The starting design is an 89-residue helical minibinder that lays its third helix across a mostly helical face of a bacterial DUF309 domain-containing protein. All structures and binding outcomes described here are computed, not measured.

Target sequence: MVKRIFDDAAFRAGVKLFNHGDYFAAHEAWEELWLSASGDTRHFLQGLIQWAIALYHFQRGNLNGARKLFHSGDALLTPLAPAWQGVCVAALRQDMASFLAEVSHGGEHDPVANTPRHGESLRQKPMIRRAS

Starting design: SLSVEELMEKLKKLIEEVFELVKKFKASKDPEEREKLKEKMKKVAGEIQKYLNALIATGADSEEVLEVIEKAELAVDQYQIVMALYGPN

The predicted pose of the binder on its target:
Amino acid sequence: MVKRIFDDAAFRAGVKLFNHGDYFAAHEAWEELWLSASGDTRHFLQGLIQWAIALYHFQRGNLNGARKLFHSGDALLTPLAPAWQGVCVAALRQDMASFLAEVSHGGEHDPVANTPRHGESLRQKPMIRRAS
Amino acid sequence: SLSVEELMEKLKKLIEEVFELVKKFKASKDPEEREKLKEKMKKVAGEIQKYLNALIATGADSEEVLEVIEKAELAVDQYQIVMALYGPN
């Protein structure tokens, strides 16, 4: 019986895939674990799966689909913030929100929107991080 | 209106059906078959949602009922994820 999510090899494999930008494979790695999970574990895995699919669609130019899945996954993961079973949920959420923000606000006719926050760019991919 | 027991029986059958349809869909390479399976999954997922809403509305909360509710939610969520990955571009 898995007591902590990082004890699960499929979870760790999915994290490696996600952090390397292989989002379709990340969702596949988590799917079986998700289908057998319940409670907060199920919601956590579903949120991560939806965010992986969001990033998969973002890579393919489907921005509307990506943002819908980000918001759907955010609803599942927000109750588990700032950290859940050793995962920094709040940090991942900030990465996702920054990554999916519209590019036009950073480079065009809106001077307030032209200043990158904390040196971030739309090309920094989100990372799943362990808490401490 | 259907009893808690009737709702549970209907949901259990529909949940099994949608999981089998997802399995067939993922295995299929025939575009015509895949479209027929998508339509059938849509119909079954819709029925699951209807009976799930009715079961929740009864207020029944035995361990068995809560397990069926969670499995029905999972079945609908799996359908939606399949459509998010494999639906219209």

Binder Glu70, Glu73 and Asp77 form salt bridges with target Arg42. Further along the helix, Leu74, Gln78 and Ile81 lie against target Trp34, and Ala84 and Leu85 meet a patch that includes target Phe24, Ile53 and His57. From the first helix, Lys26 pairs with target Glu31. Each variant is made from the running best, initially this design, and compared with it.

The first variant is Glu70→Phe + Asp77→Asn + Leu85→Phe. The two acids pair with target Arg42, while Leu85 touches target Phe24, His27, Ile53 and Tyr56. For binding to the target, the combination is predicted to be very harmful. No reliable pose emerges. Lost charge and added bulk are both plausible causes.

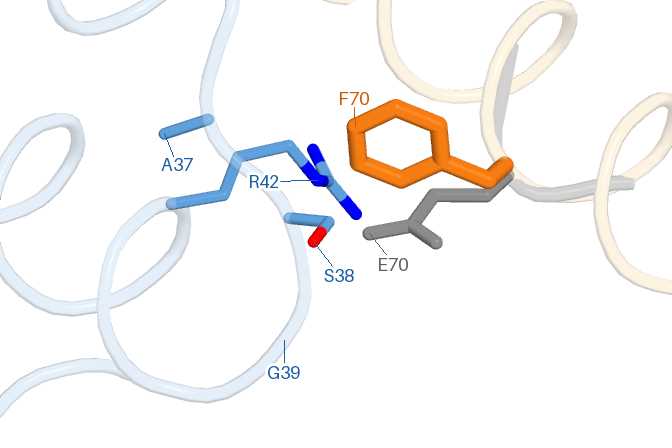
Glu70→Phe near target Ser38 and Arg42, with the variant overlaid on the earlier pose (old side chain gray, new one orange, target residues blue). Only one of the repeated predictions is pictured each time, with dashes for its possible hydrogen bonds; the text goes by what most predictions agree on, which may be fewer bonds.

Leu85→Glu changes only the leucine lying against target Phe24, His27, Ile53 and Tyr56. It produces much weaker predicted binding, and the binder's placement becomes uncertain. A carboxylate is probably costly to bury in this largely nonpolar patch.

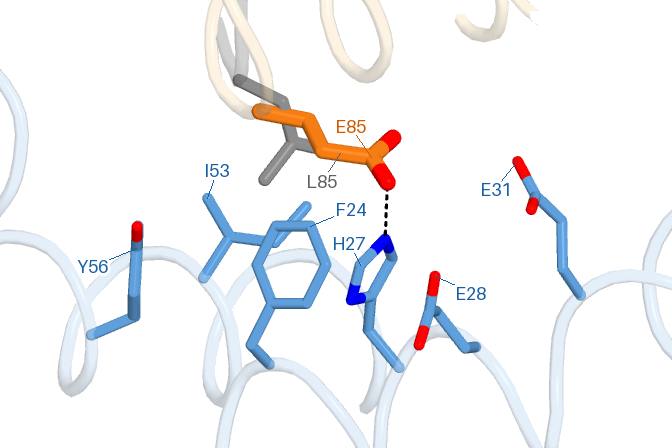
Leu85→Glu among target Phe24, His27, Ile53 and Tyr56.

Tyr86→Arg replaces a third-helix residue that grazes target Phe24. The binder is now expected to bind less readily. The arginine only brushes target His57, and although binder Ile81 gains contact with target Ile53, an aromatic ring may suit this edge better than a flexible cation.

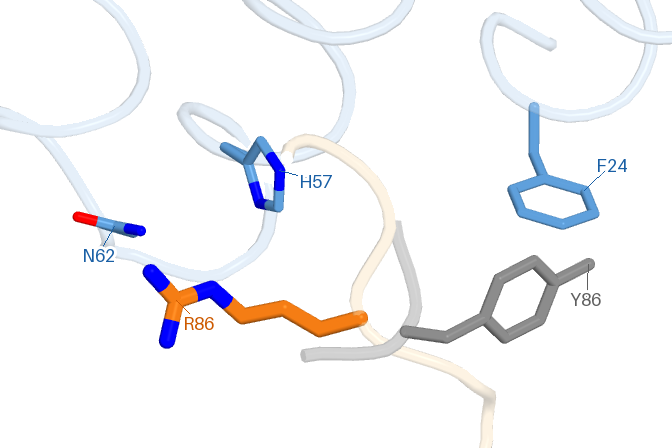
Tyr86→Arg with target Phe24, His57 and Asn62.

Ala84→Gly alters a residue that touches target Leu69 and hydrogen-bonds through its backbone to target His57. The variant shows far poorer predicted binding, with no dependable pose. Glycine removes the methyl group and tends to loosen helices, so both interactions may suffer.

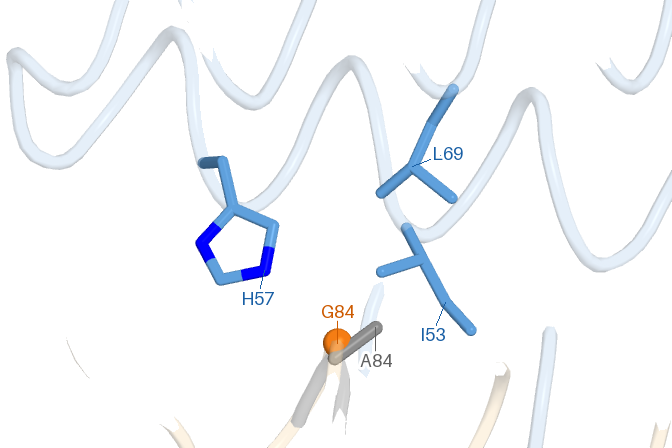
Ala84→Gly beside target Ile53, His57 and Leu69.

Lys26→His + Ile81→Leu + Leu85→Phe changes the residues that meet target Glu31, Trp34 and the Phe24 patch, respectively. The set is predicted to be very harmful to binding, and the complex cannot be placed with confidence. Phe85 is shared with the first variant, which suggests crowding, but neither variant isolates it.

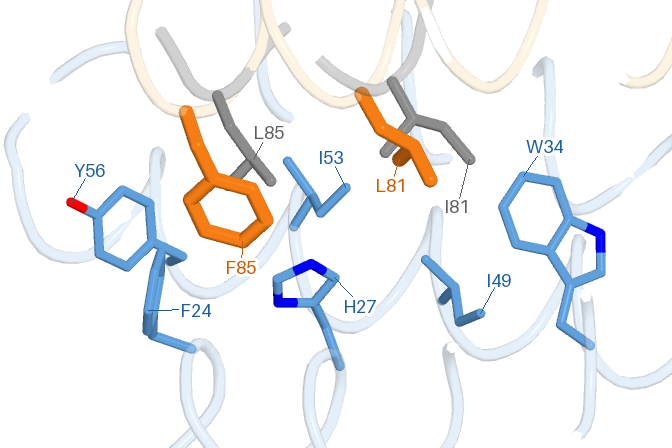
Leu85→Phe and Ile81→Leu with target Phe24, His27, Trp34 and Ile53.

Leu85→Ala shortens the side chain that contacts target Phe24, His27, Ile53 and Tyr56. The result is tighter predicted binding, and this variant becomes the running best. Ala85 keeps only Ile53, but binder Ile81 gains target Ile49 and Gln50, and binder Tyr86 settles against Phe24. The smaller residue probably lets the helix seat better, outweighing the contacts given up, including that of binder Glu70 with target Ser38.

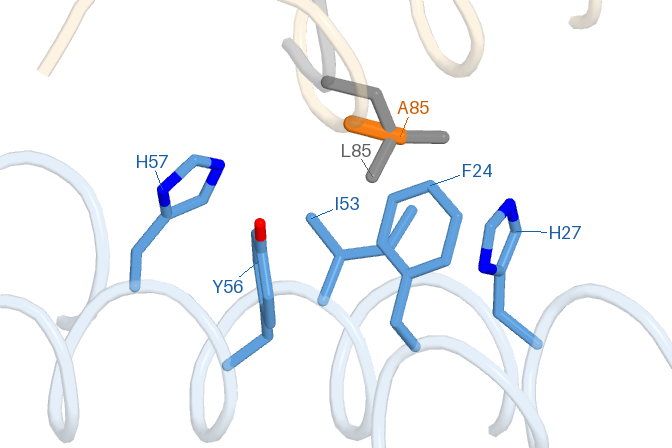
Leu85→Ala with target Phe24, His27, Ile53 and Tyr56.

Leu74→Tyr replaces a mid-helix residue resting on target Trp34, Leu35 and Arg42. The binder is predicted to bind much less readily. Tyrosine retains Trp34 and Arg42 but loses Leu35, suggesting that its rigid ring fits poorly where leucine reaches all three.

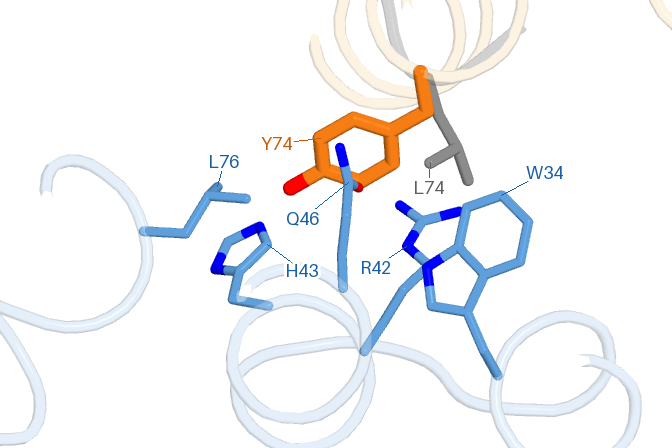
Leu74→Tyr near target Trp34, Arg42 and Gln46, with the old binder overlaid on the new pose.

Gly87→Ala falls in the loop after the third helix, where the glycine makes no consistent contact with the target. The variant shows better predicted binding and is carried forward. Alanine lightly touches target His57 and Arg60. Such slight contact explains little, and a less flexible tail may contribute.

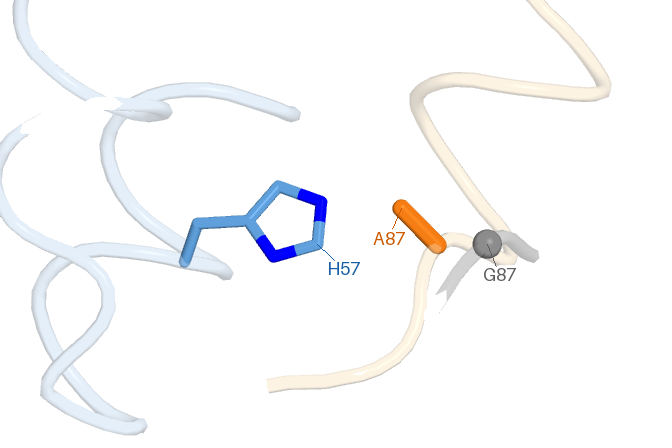
Gly87→Ala near target His57.

Glu70→Asp + Ala72→Ser changes a salt-bridge partner of target Arg42 and a nearby residue that does not engage the target. The pair is predicted to benefit binding, and both replacements are kept. Asp70 preserves the salt bridge with a shorter side chain, Ser72 stays off the interface, and binder Ala85 gains target His27. Neither replacement can be credited separately.

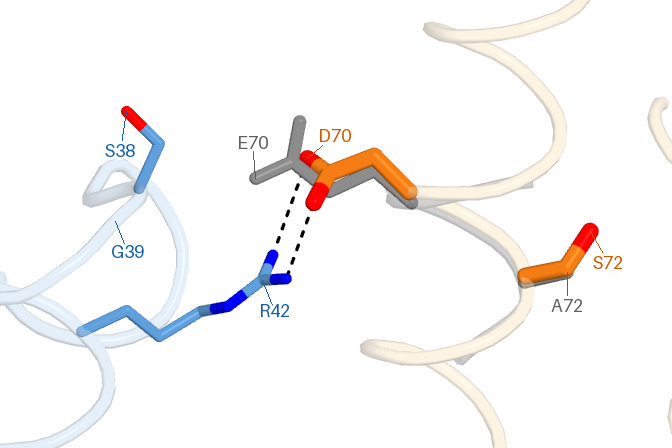
Glu70→Asp and Ala72→Ser with target Ser38, Gly39 and Arg42.

Val82→Thr affects a third-helix position with no regular partner on the target. It leaves predicted binding essentially unaltered and is not kept. Threonine, similar in shape, also stays clear of the target. A new hydrogen bond from binder Asn89 to target Arg60 brings no evident gain.

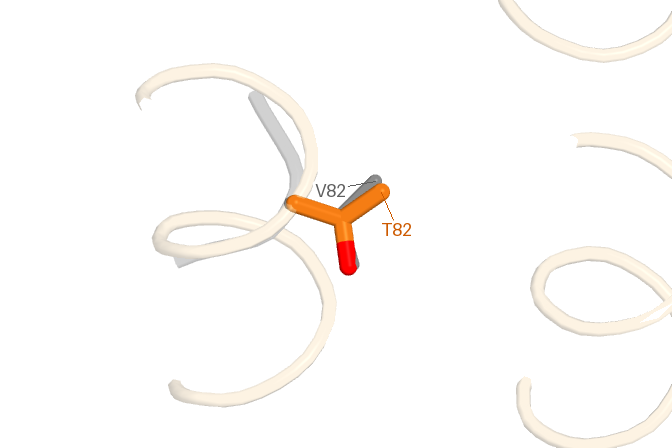
Val82→Thr, with no target residue close enough to be drawn.

Asp77→Phe + Ala84→Leu + Tyr86→Ile replaces residues touching target Gln46, His57 and Leu69, and Phe24, in that order. The binder is expected to bind far less readily. Phe77 adds target Trp34 and Leu84 keeps alanine's contacts, but Ile86 leaves Phe24. Binder Ile81 also loses Trp34, and Ala85 loses target His27 and Ile53, so the added bulk may displace the helix.

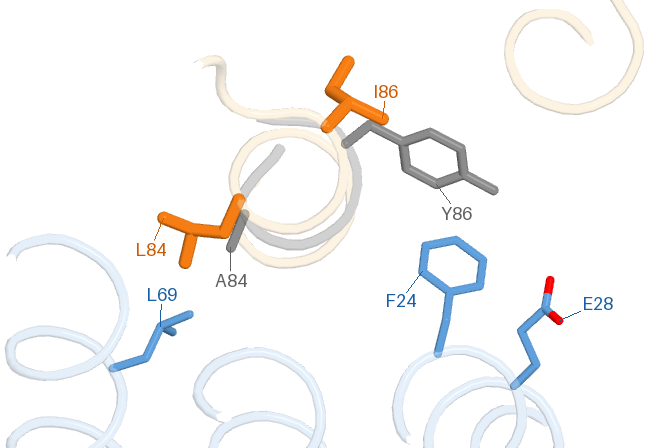
Ala84→Leu and Tyr86→Ile with target Phe24, Glu28 and Leu69.

Leu74→Val trims the side chain that spans target Trp34, Leu35 and Arg42. This variant shows poorer predicted binding. Valine reaches only Arg42, and binder Ile81 loses target Gln50. A short residue branched next to the backbone apparently cannot extend to the hydrophobic pair.

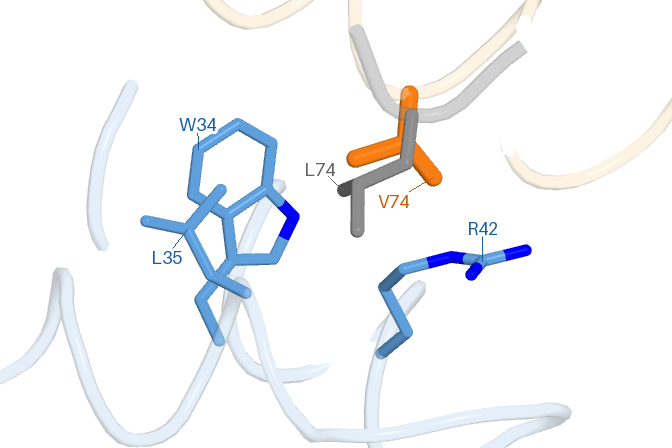
Leu74→Val with target Trp34, Leu35 and Arg42.

In Ile81→Gln + Ala87→His, the isoleucine being replaced contacts target Trp34, Gln46, Ile49 and Gln50, and the alanine skims target His57 and Arg60. The change is predicted to be very harmful to binding. Gln81 lies against target Trp34, Ile49 and Ile53, His87 makes no lasting contact, and binder Asn89 loses Arg60. A polar amide among nonpolar groups and a disturbed tail could each be responsible.

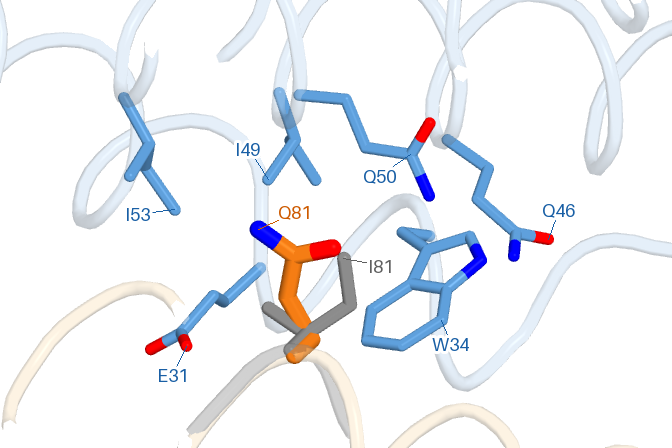
Ile81→Gln among target Trp34, Gln46, Ile49, Gln50 and Ile53.

Ala85→Ile + Asn89→Ile replaces the alanine against target His27 and Ile53 and the terminal residue that hydrogen-bonds to the backbone of target Arg60. Together they produce weaker predicted binding. Ile85 adds target Phe24 while binder Tyr86 loses it, and Ile89 gives up Arg60 for a glancing contact with target Lys68. This fits a preference for a small residue at 85, though the lost hydrogen bond may also matter.

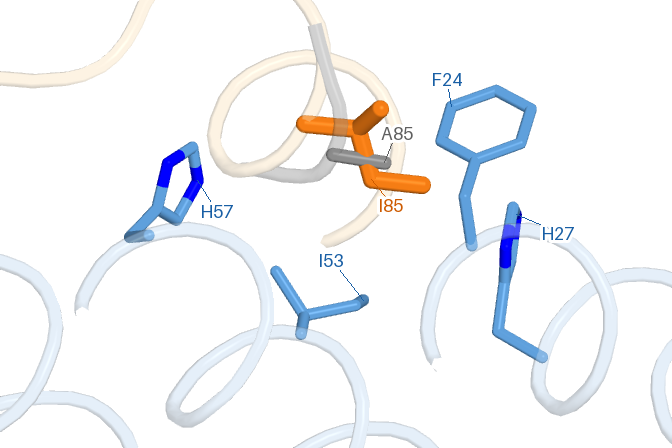
Ala85→Ile with target Phe24, His27, Ile53 and His57.

Glu39→Ala + Leu74→Gln + Gln78→Leu combines a second-helix position away from the interface with two residues that both touch target Trp34 and Leu35. The binder is predicted to bind about as before, and the running best stands. Gln74 keeps all of leucine's partners and hydrogen-bonds to the backbone of Trp34 and Leu35, whereas Leu78 retains only Trp34. Reach may matter more than hydrophobicity at 74, although opposing effects could be cancelling.

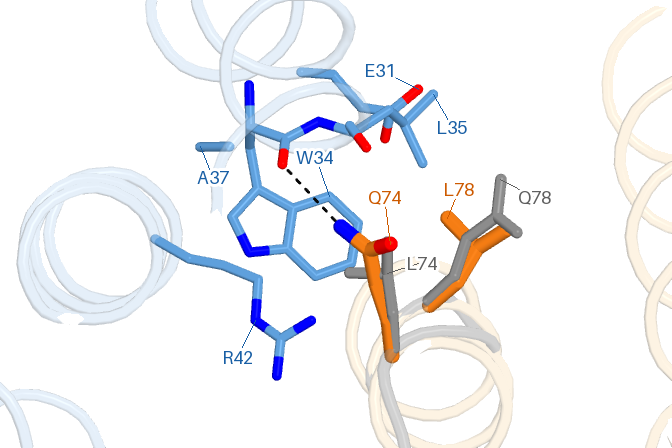
Leu74→Gln and Gln78→Leu with target Glu31, Trp34, Leu35 and Arg42.

Asp70→Tyr + Leu74→Ile + Ala87→Gly changes the acid paired with target Arg42, the leucine on target Trp34 and Leu35, and the alanine near target His57 and Arg60. The variant shows far poorer predicted binding. Tyr70 trades the salt bridge for a hydrogen bond to the backbone of target Ala37, though binder Asp77 now pairs with Arg42. Ile74, like valine, reaches only Arg42, and binder Asn89 loses Arg60. All three replacements may contribute.

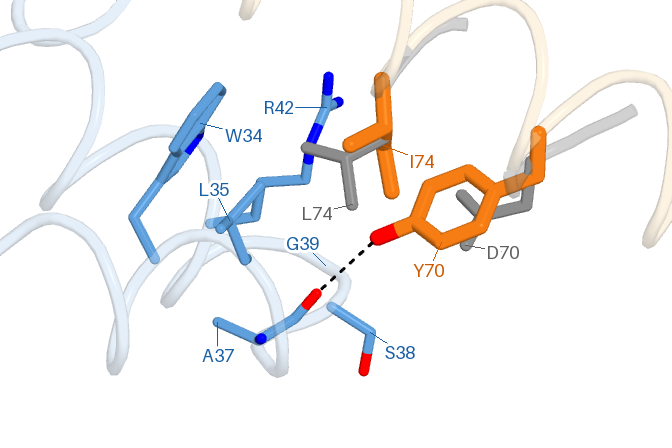
Leu74→Ile and Asp70→Tyr with target Trp34, Leu35, Ala37 and Arg42.

Ala57→Gly + Glu63→Pro + Gln78→Tyr alters two residues off the interface, in the second and third helices, and the glutamine against target Trp34 and Leu35. The combination is predicted to benefit binding and becomes the running best. Tyr78 keeps both partners and also lies against target Glu31, to which it hydrogen-bonds, while binder Phe19 gains Leu35. Tyrosine offers the most direct explanation, but Gly57 and Pro63 could act through the binder's fold.

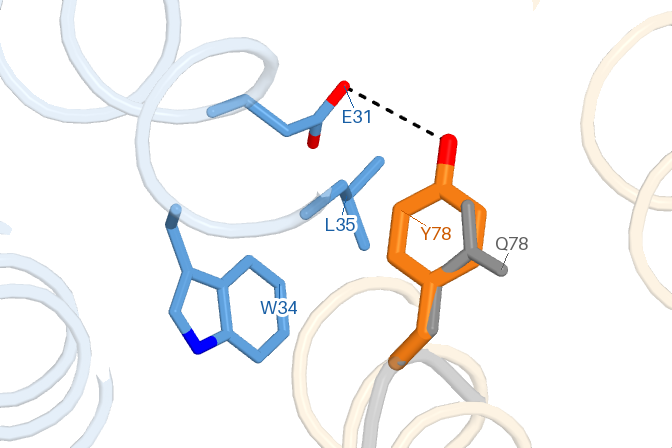
Gln78→Tyr with target Glu31, Trp34 and Leu35.

Ile81→Val shortens the residue contacting target Trp34, Gln46, Ile49 and Gln50. Predicted binding is essentially unaltered, and isoleucine stays. Valine keeps only Trp34, suggesting that this is the contact that matters most here.

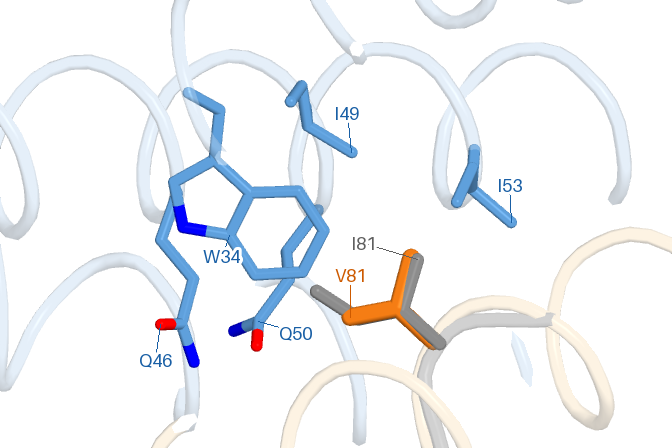
Ile81→Val with target Trp34, Gln46, Ile49 and Gln50.

The best design overall carries Ala57→Gly + Glu63→Pro + Glu70→Asp + Ala72→Ser + Gln78→Tyr + Leu85→Ala + Gly87→Ala. Its interface is modelled with confidence, and its predicted binding is far better than that of the starting design.

Final design: SLSVEELMEKLKKLIEEVFELVKKFKASKDPEEREKLKEKMKKVAGEIQKYLNALIGTGADSPEVLEVIDKSELAVDYYQIVMAAYAPN

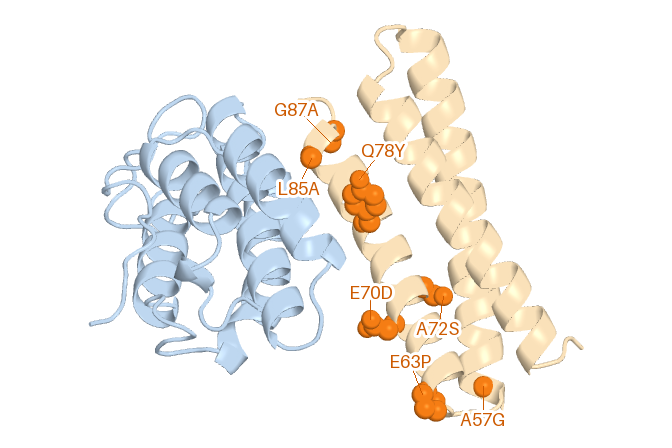
The final complex, with the target pale blue, the binder pale orange and side chains that differ from the start as orange spheres.

Against this target, the predictions favor a helix centered on target Trp34 and Leu35. Binder position 74 needs leucine's reach, which glutamine may also supply, while tyrosine and the β-branched residues fit poorly. Tyrosine at 78 covers the same pair and hydrogen-bonds to target Glu31, and isoleucine or valine serves at 81. On either side, the favored designs keep an acid at 70 for target Arg42, Asp77 against target Gln46 and Lys26 for Glu31, although these positions were only changed alongside others.

Toward the helix end, the predictions favor alanine at 84, 85 and 87, with Tyr86 on target Phe24 and the tail against target Arg60. They argue against glycine at 84, glutamate at 85, arginine at 86 and, less certainly, bulky side chains at 84 or 85. Here a small residue that lets its neighbors seat appears to be worth more than a large one that touches more of the target.